The surface covered by the binder is a patch of strand, loop and helix in the C-terminal half of the target, an HTH LytTR-type domain-containing protein from Bacillota. The binder is a helical minibinder of 64 residues. All structures and binding effects described here are computed, not measured.

Target sequence: MDPKKVNPASHLPASRISINLGNERVFVKIEEIYYIEKAGRQTLIHCVNEKFKTRETLQELEQRLGTGFFRSHKSYIININRVERIVSFPGSSYYEVKFEDYKGKALLSRDRVHELTGLLER

Starting binder: MTEKEKRKKRLQEAYDEMLSLGIIEKSPDLEVKLYKNGEPQNFAIALFEMMIDEHKEKKRKENQ

A model of the two together, with the target as the first chain:
Amino acid sequence: MDPKKVNPASHLPASRISINLGNERVFVKIEEIYYIEKAGRQTLIHCVNEKFKTRETLQELEQRLGTGFFRSHKSYIININRVERIVSFPGSSYYEVKFEDYKGKALLSRDRVHELTGLLER
Amino acid sequence: MTEKEKRKKRLQEAYDEMLSLGIIEKSPDLEVKLYKNGEPQNFAIALFEMMIDEHKEKKRKENQ
């Protein structure tokens, strides 16, 4: 793709991910997902208009979600295209991730930042 | 200037500042990872700006 012409992210057809809810399977537009978090024995998927609960694991979902998603923490997967801000806390092992037009927040561990930026490569 | 061009400039300025402050070393691989199809990702901008702010606050407290 020519970087001055078409932005594939803005023109890609919405891809969907199949989520097992137990008694049914729903197809969720990946672009509508803000983040996914471990909620006890279940996984909670935060979307634009609703939340879904599934027994599928973060590891299983991560493998199917693709490059627009990042395993930001052992308990979170974030949609990097919807991140608005990242906030630090003094002395904490994690950062807080905030999303555009959404109240929910996810976590980004410092270890994951170092792996992403290569700061541990010397 | 378009919004895309503004985001690209913003990311480049943040990356250059991180290099200047010694927060990271120059890495072509890192630069590639923080762009998607030639466009800077909002995640990358948010991450870099937060890291710069954190670095400066840490240095400010060390000087107190």

At the start, the binder's third helix lays F43, A46, L47, M50 and M51 against a largely nonpolar stretch of the target that includes I86, Y95, V113 and L116. Each trial mutates the best design so far, initially this one.

In trial 1, E54->W is predicted to weaken engagement of the target. Binder E54, on the third helix, hydrogen-bonds to target Y95 and forms a salt bridge with target R110. Tryptophan is bulky and uncharged, so loss of that pairing may explain why the variant has no reliable placement.

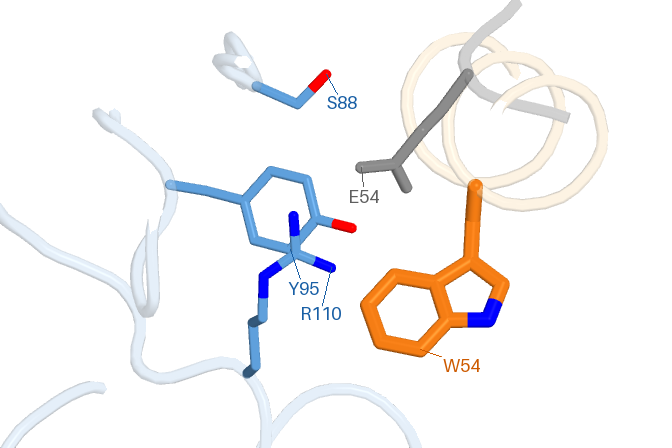
E54->W beside target S88, Y95 and R110, with the old side chain gray, the new one orange and target residues blue. Throughout, dashed lines are the polar contacts of just the one model drawn; the description keeps to bonds found in a majority of the models.

With I24->P + E31->F + N37->S + K56->E in trial 2, the binder is expected to bind far less tightly. Of these residues only I24, in a loop, has a steady contact, against target L119. Proline could disturb that loop, but the binding mode becomes uncertain and no mutation can be singled out.

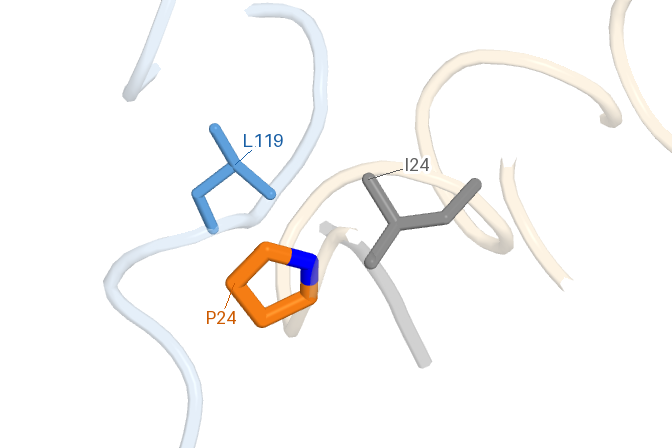
I24->P near target L119, overlaid on the earlier pose.

Scoring E39->M + F43->Q + L47->K + M50->K in trial 3 suggests much poorer binding. Binder F43, L47 and M50 all rest on target I86, and F43 also reaches I78, I80, V83 and L116. An amide and two positive charges probably suit this hydrophobic surface badly, and no clear complex emerges.

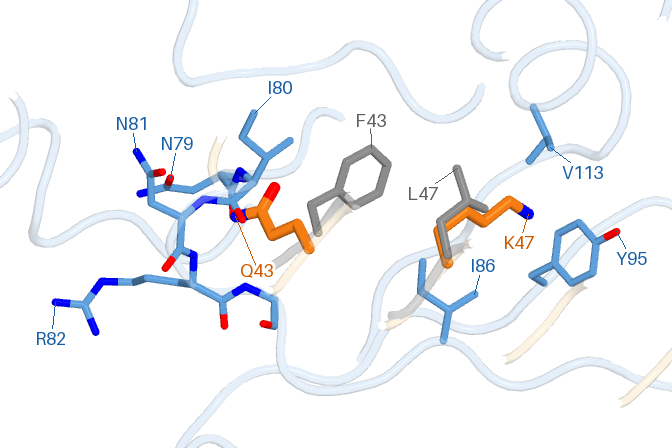
F43->Q and L47->K near target I80, V83, I86 and V113, overlaid on the earlier pose.

The computed verdict on M50->Q, trial 4, is sharply reduced binding. Binder M50 lies against target I86 and Y95, whereas the variant lacks a dependable pose. Glutamine is similar in length but polar, which suggests that the position needs a nonpolar side chain.

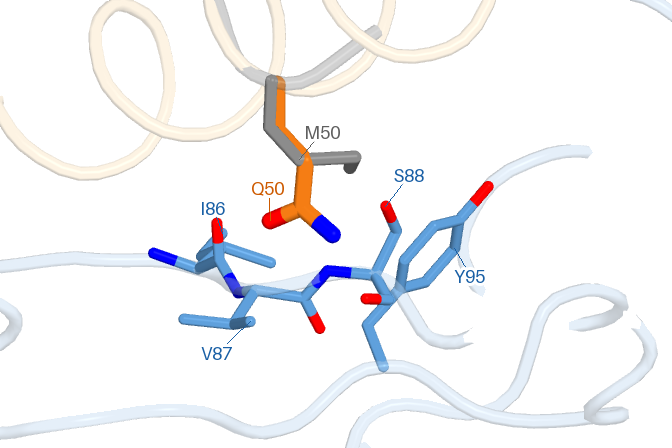
M50->Q beside target I86 and Y95, overlaid on the earlier pose.

In trial 5, N37->K weakens predicted affinity. Binder N37 sits in a loop with no steady hold on the target, so the contacts explain neither the decline nor the uncertain placement.

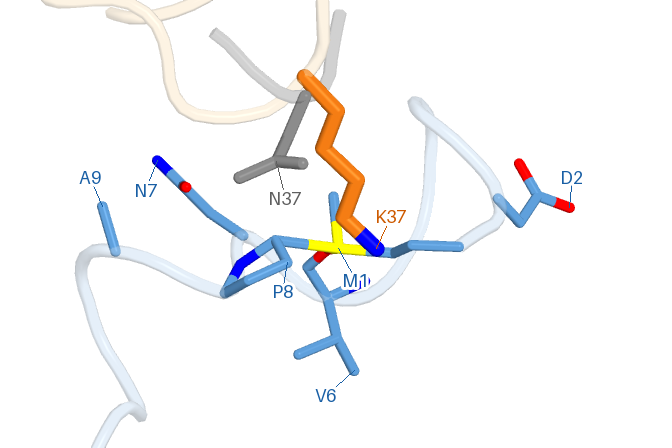
N37->K near target M1, D2 and V6, overlaid on the earlier pose.

With L30->D + G38->P + F43->E + M50->Q in place in trial 6, the binder is predicted to fall far short of the best design so far. Carboxylates replace binder L30, which touches target T117, and the extensively packed F43. No convincing pose results, although M50->Q is very costly even alone.

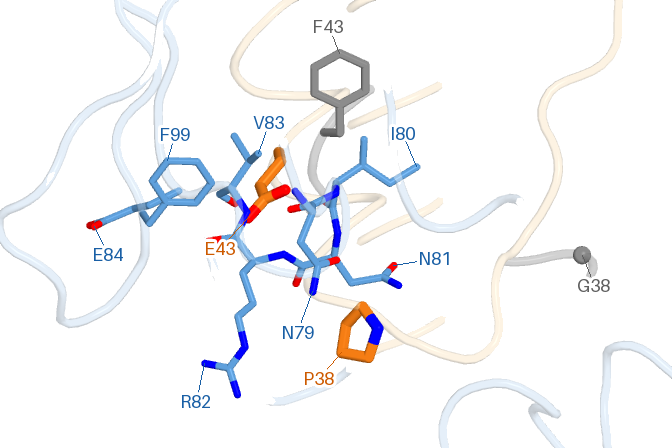
F43->E and G38->P near target I80, R82 and V83, overlaid on the earlier pose.

Modelled engagement wanes steeply with N37->A + Q41->E + F43->Y + K59->L in trial 7. Binder Q41 only grazes target I80, leaving F43 as the substantial contact among them. Tyrosine's hydroxyl may be unwelcome among the target's aliphatic side chains, but the pose is unresolved and the mutations are not separated.

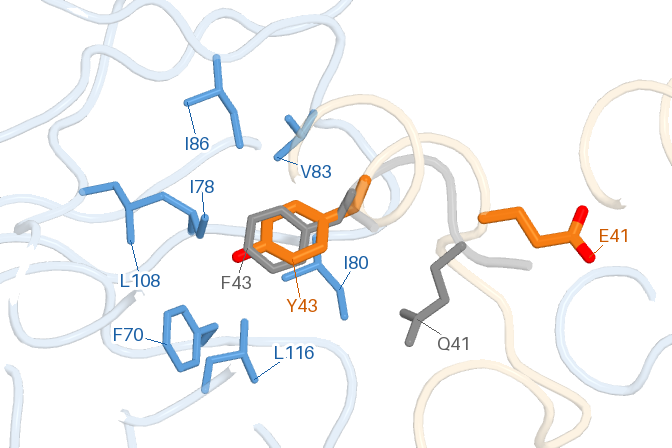
F43->Y and Q41->E near target I78, I80, V83 and L116, overlaid on the earlier pose.

With E25->F + N37->Y + N42->R + M51->R in trial 8, the binder is expected to bind less tightly. It gives up the acid that pairs with target R122, E25, and puts a charge where M51 meets target V113. Either could contribute, though without a trustworthy pose the cause stays open.

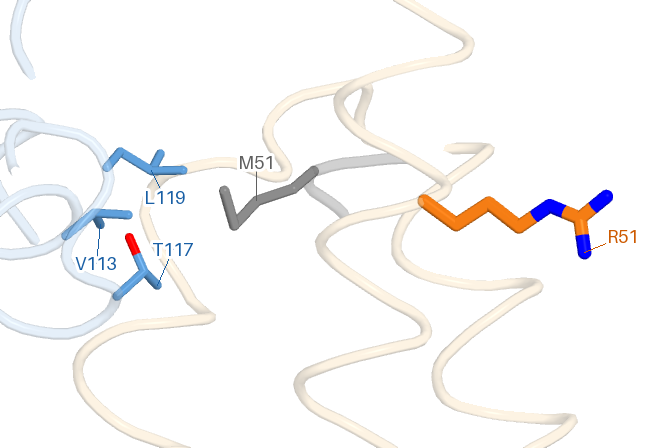
M51->R near target V113, T117 and L119, overlaid on the earlier pose.

Scoring L30->F in trial 9 suggests poorer binding. Binder L30, on the second helix, leans on target T117. Phenylalanine stays nonpolar yet yields no secure placement, so hydrophobicity alone appears insufficient.

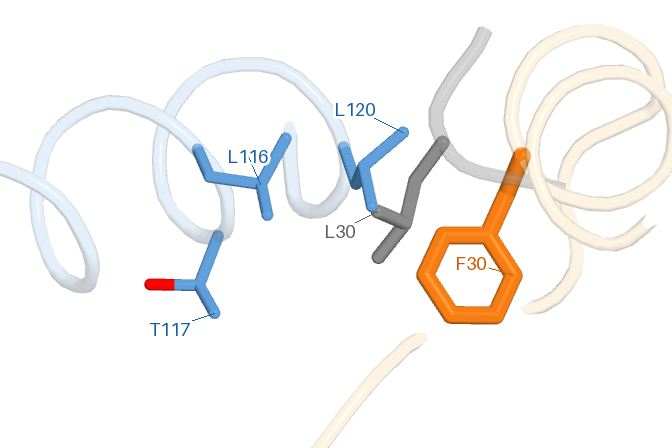
L30->F beside target L116, T117 and L120.

The predicted verdict on L30->R, trial 10, is reduced binding. A long, charged side chain replaces the leucine against target T117, and the pose is again doubtful. Both substitutions are larger than leucine, whose compact shape may be what fits here.

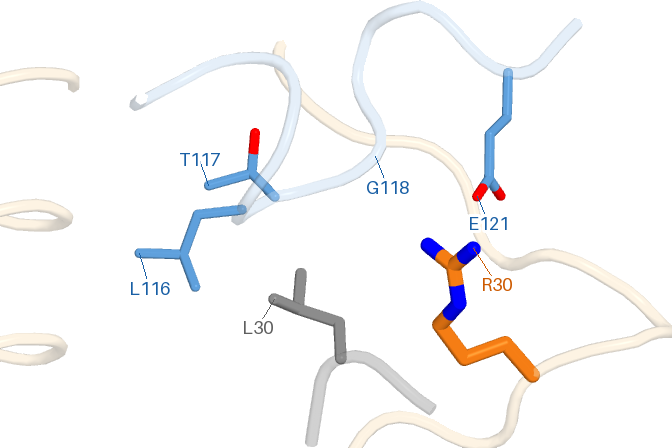
L30->R near target T117 and E121, overlaid on the earlier pose.

In trial 11, E39->T + Q41->V + N42->L + M51->Q lowers computed affinity. Binder Q41 and N42 merely brush target I80 and V83, while M51 sits against V113. A polar residue at 51 is a plausible but unisolated cause, and the variant's contacts cannot be established.

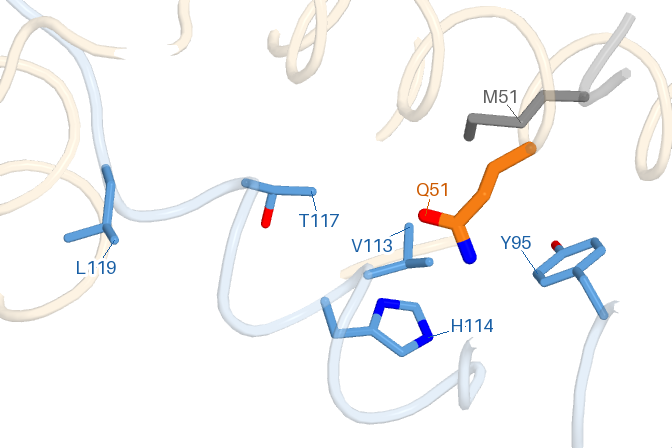
M51->Q near target V113, H114 and T117.

With K33->F + N42->Y + F43->I + E54->Y in place in trial 12, the binder is predicted to trail the best design so far by a wide margin. The set adds aromatic rings at marginal contacts, shrinks F43 and removes the charge that pairs with target R110. Its placement is unclear, and the individual effects cannot be disentangled.

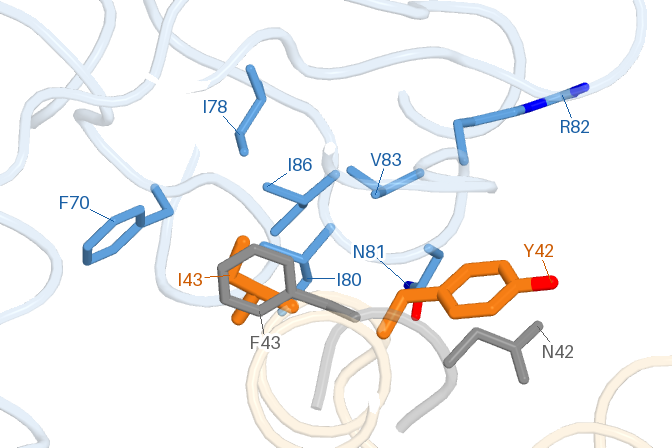
F43->I and N42->Y near target I80, R82, V83 and I86.

Predicted engagement intensifies with F43->I alone in trial 13, and the mutation is carried forward. The pose shifts: binder I43 keeps target I80, V83 and L116 but lets go of I78 and I86, while binder L47 gains L116. The smaller, branched side chain may let the helix seat better. Its presence in trial 12 shows how a group can mask a useful mutation.

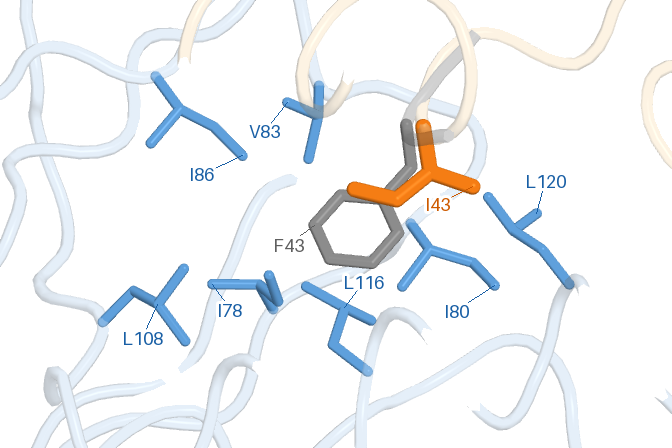
F43->I among target I78, I80, V83, I86 and L116.

With N42->R in trial 14, the binder is expected to bind far more tightly, and this becomes the best design so far. In the shifted pose, binder N42 hydrogen-bonds to the backbone of target N81. Arginine instead lies along target R82 and forms salt bridges with E84 and E100, its length and charge apparently suiting this acidic spot. Trial 8 has the same mutation, but with different partners and before the shift.

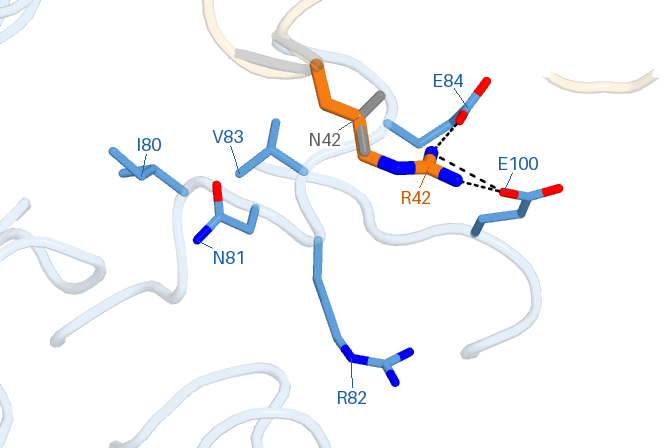
N42->R near target N81, R82, E84 and E100.

Scoring I43->A in trial 15 suggests poorer binding. Alanine touches target I80 and L120 but loses V83 and L116. Binder Q41 gains contact with L120, while A44 loses it and K33 loses its hydrogen bond to the backbone of target E121. Alanine probably underfills the site, making isoleucine's intermediate size the best of those tried.

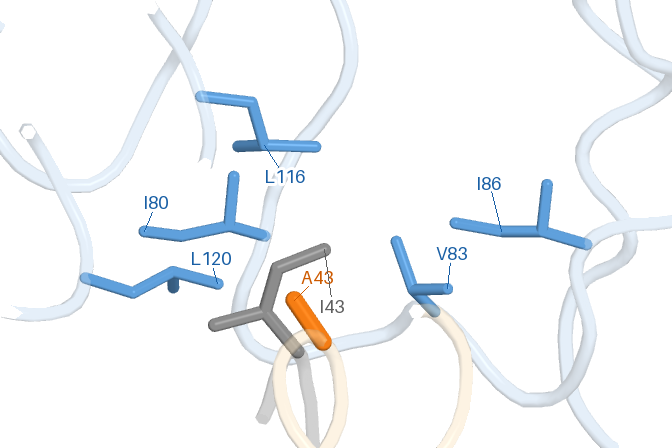
I43->A among target I80, V83, L116 and L120.

The modelled verdict on K33->N, trial 16, is essentially unchanged binding, and it is not adopted. Binder K33 runs along target L120, E121 and R122, hydrogen-bonding to the backbone of the latter two. The shorter asparagine touches L120 and bonds to its backbone, and binder F48 also gains L120, so gains and losses seem to cancel.

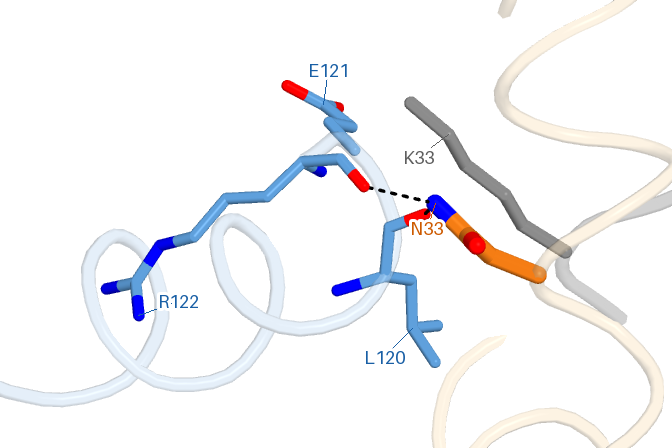
K33->N beside target L120, E121 and R122.

In trial 17, E3->D leaves predicted affinity about as it is. Binder E3, on the first helix, lies near the like-charged target E100, and the shorter aspartate makes no steady contact. Any repulsion is presumably minor, and E3 stays.

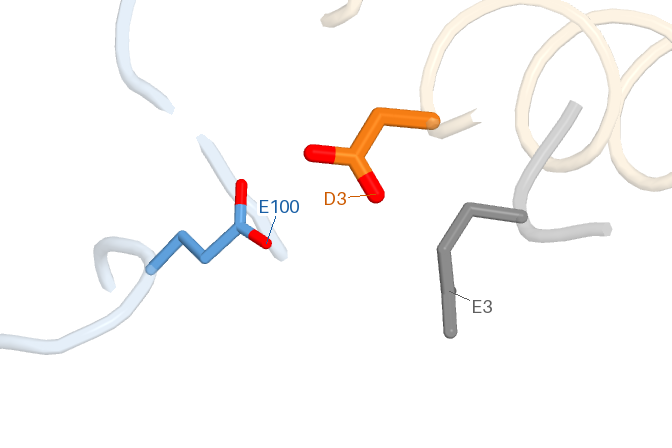
E3->D near target E100.

With I24->M + D29->N + K33->N + D53->I in place in trial 18, the binder is predicted to outperform the best design so far, and all four are kept. Binder positions 24 and 29, out of steady contact just beforehand, now reach the target: M24 touches E121, and N29 rests on E121 and R122 and hydrogen-bonds to the E121 backbone. N33 and F48 meet target L120 as in trial 16, and position 53 remains out of contact. N29 may restore the backbone hold that K33->N gives up, but the gain belongs to the set.

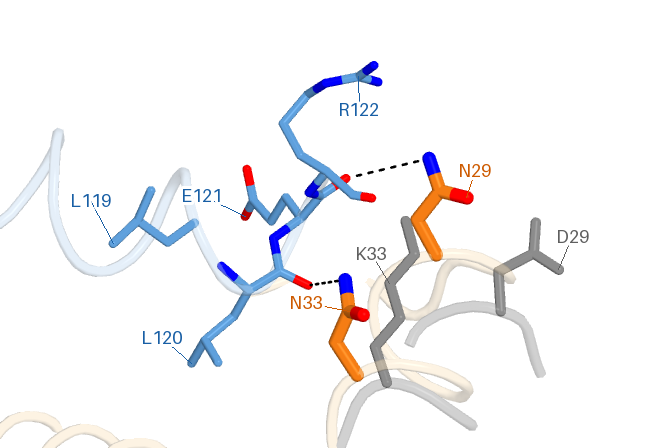
K33->N and D29->N beside target L120, E121 and R122.

Computed engagement wanes with R42->N in trial 19, so arginine stays. Asparagine returns to target N81 and its backbone, forfeiting R82 and the salt bridges with E84 and E100. The reversal supports the inference that a long, positive side chain matters here.

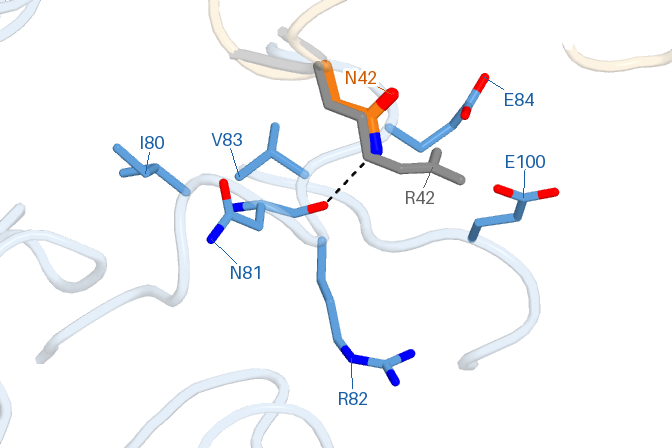
R42->N near target N81, R82, E84 and E100.

The best design overall is that of trial 18, carrying I24->M + D29->N + K33->N + N42->R + F43->I + D53->I. It is predicted to bind far better than the start, with a well-defined interface.

Final binder: MTEKEKRKKRLQEAYDEMLSLGIMEKSPNLEVNLYKNGEPQRIAIALFEMMIIEHKEKKRKENQ

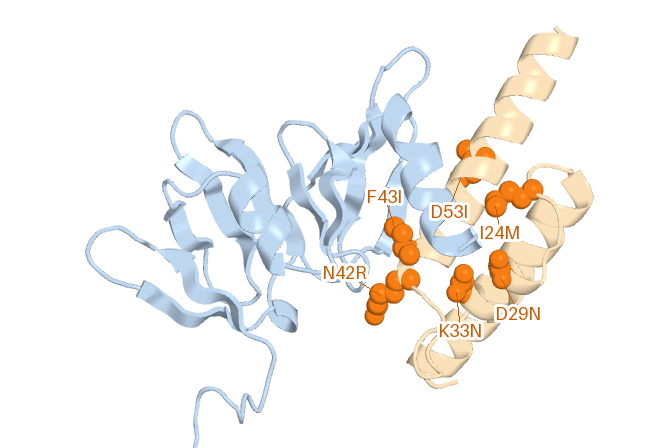
The final complex, with the target pale blue, the binder pale orange and side chains that differ from the start as orange spheres.

For this target, the predictions favor a nonpolar helical face with charged partners at its edges. Binder position 43 does best with a medium-sized aliphatic side chain against target I80, V83 and L116, and position 50 with methionine against I86 and Y95. Binder L47 and M51 extend this face toward target T117, although neither is tested alone. At the edges, the predictions favor arginine at 42 for target E84 and E100, and glutamate at 54 for Y95 and R110. On the second helix, L30 now meets target L120, and asparagines at 29 and 33 bond to the backbone of E121 and L120, a pairing favored only as part of a set. The changes to avoid are polar residues in the nonpolar face, alanine at 43, loss of charge at 42 or 54 and, judging from the starting design, larger side chains at 30 or lysine at 37.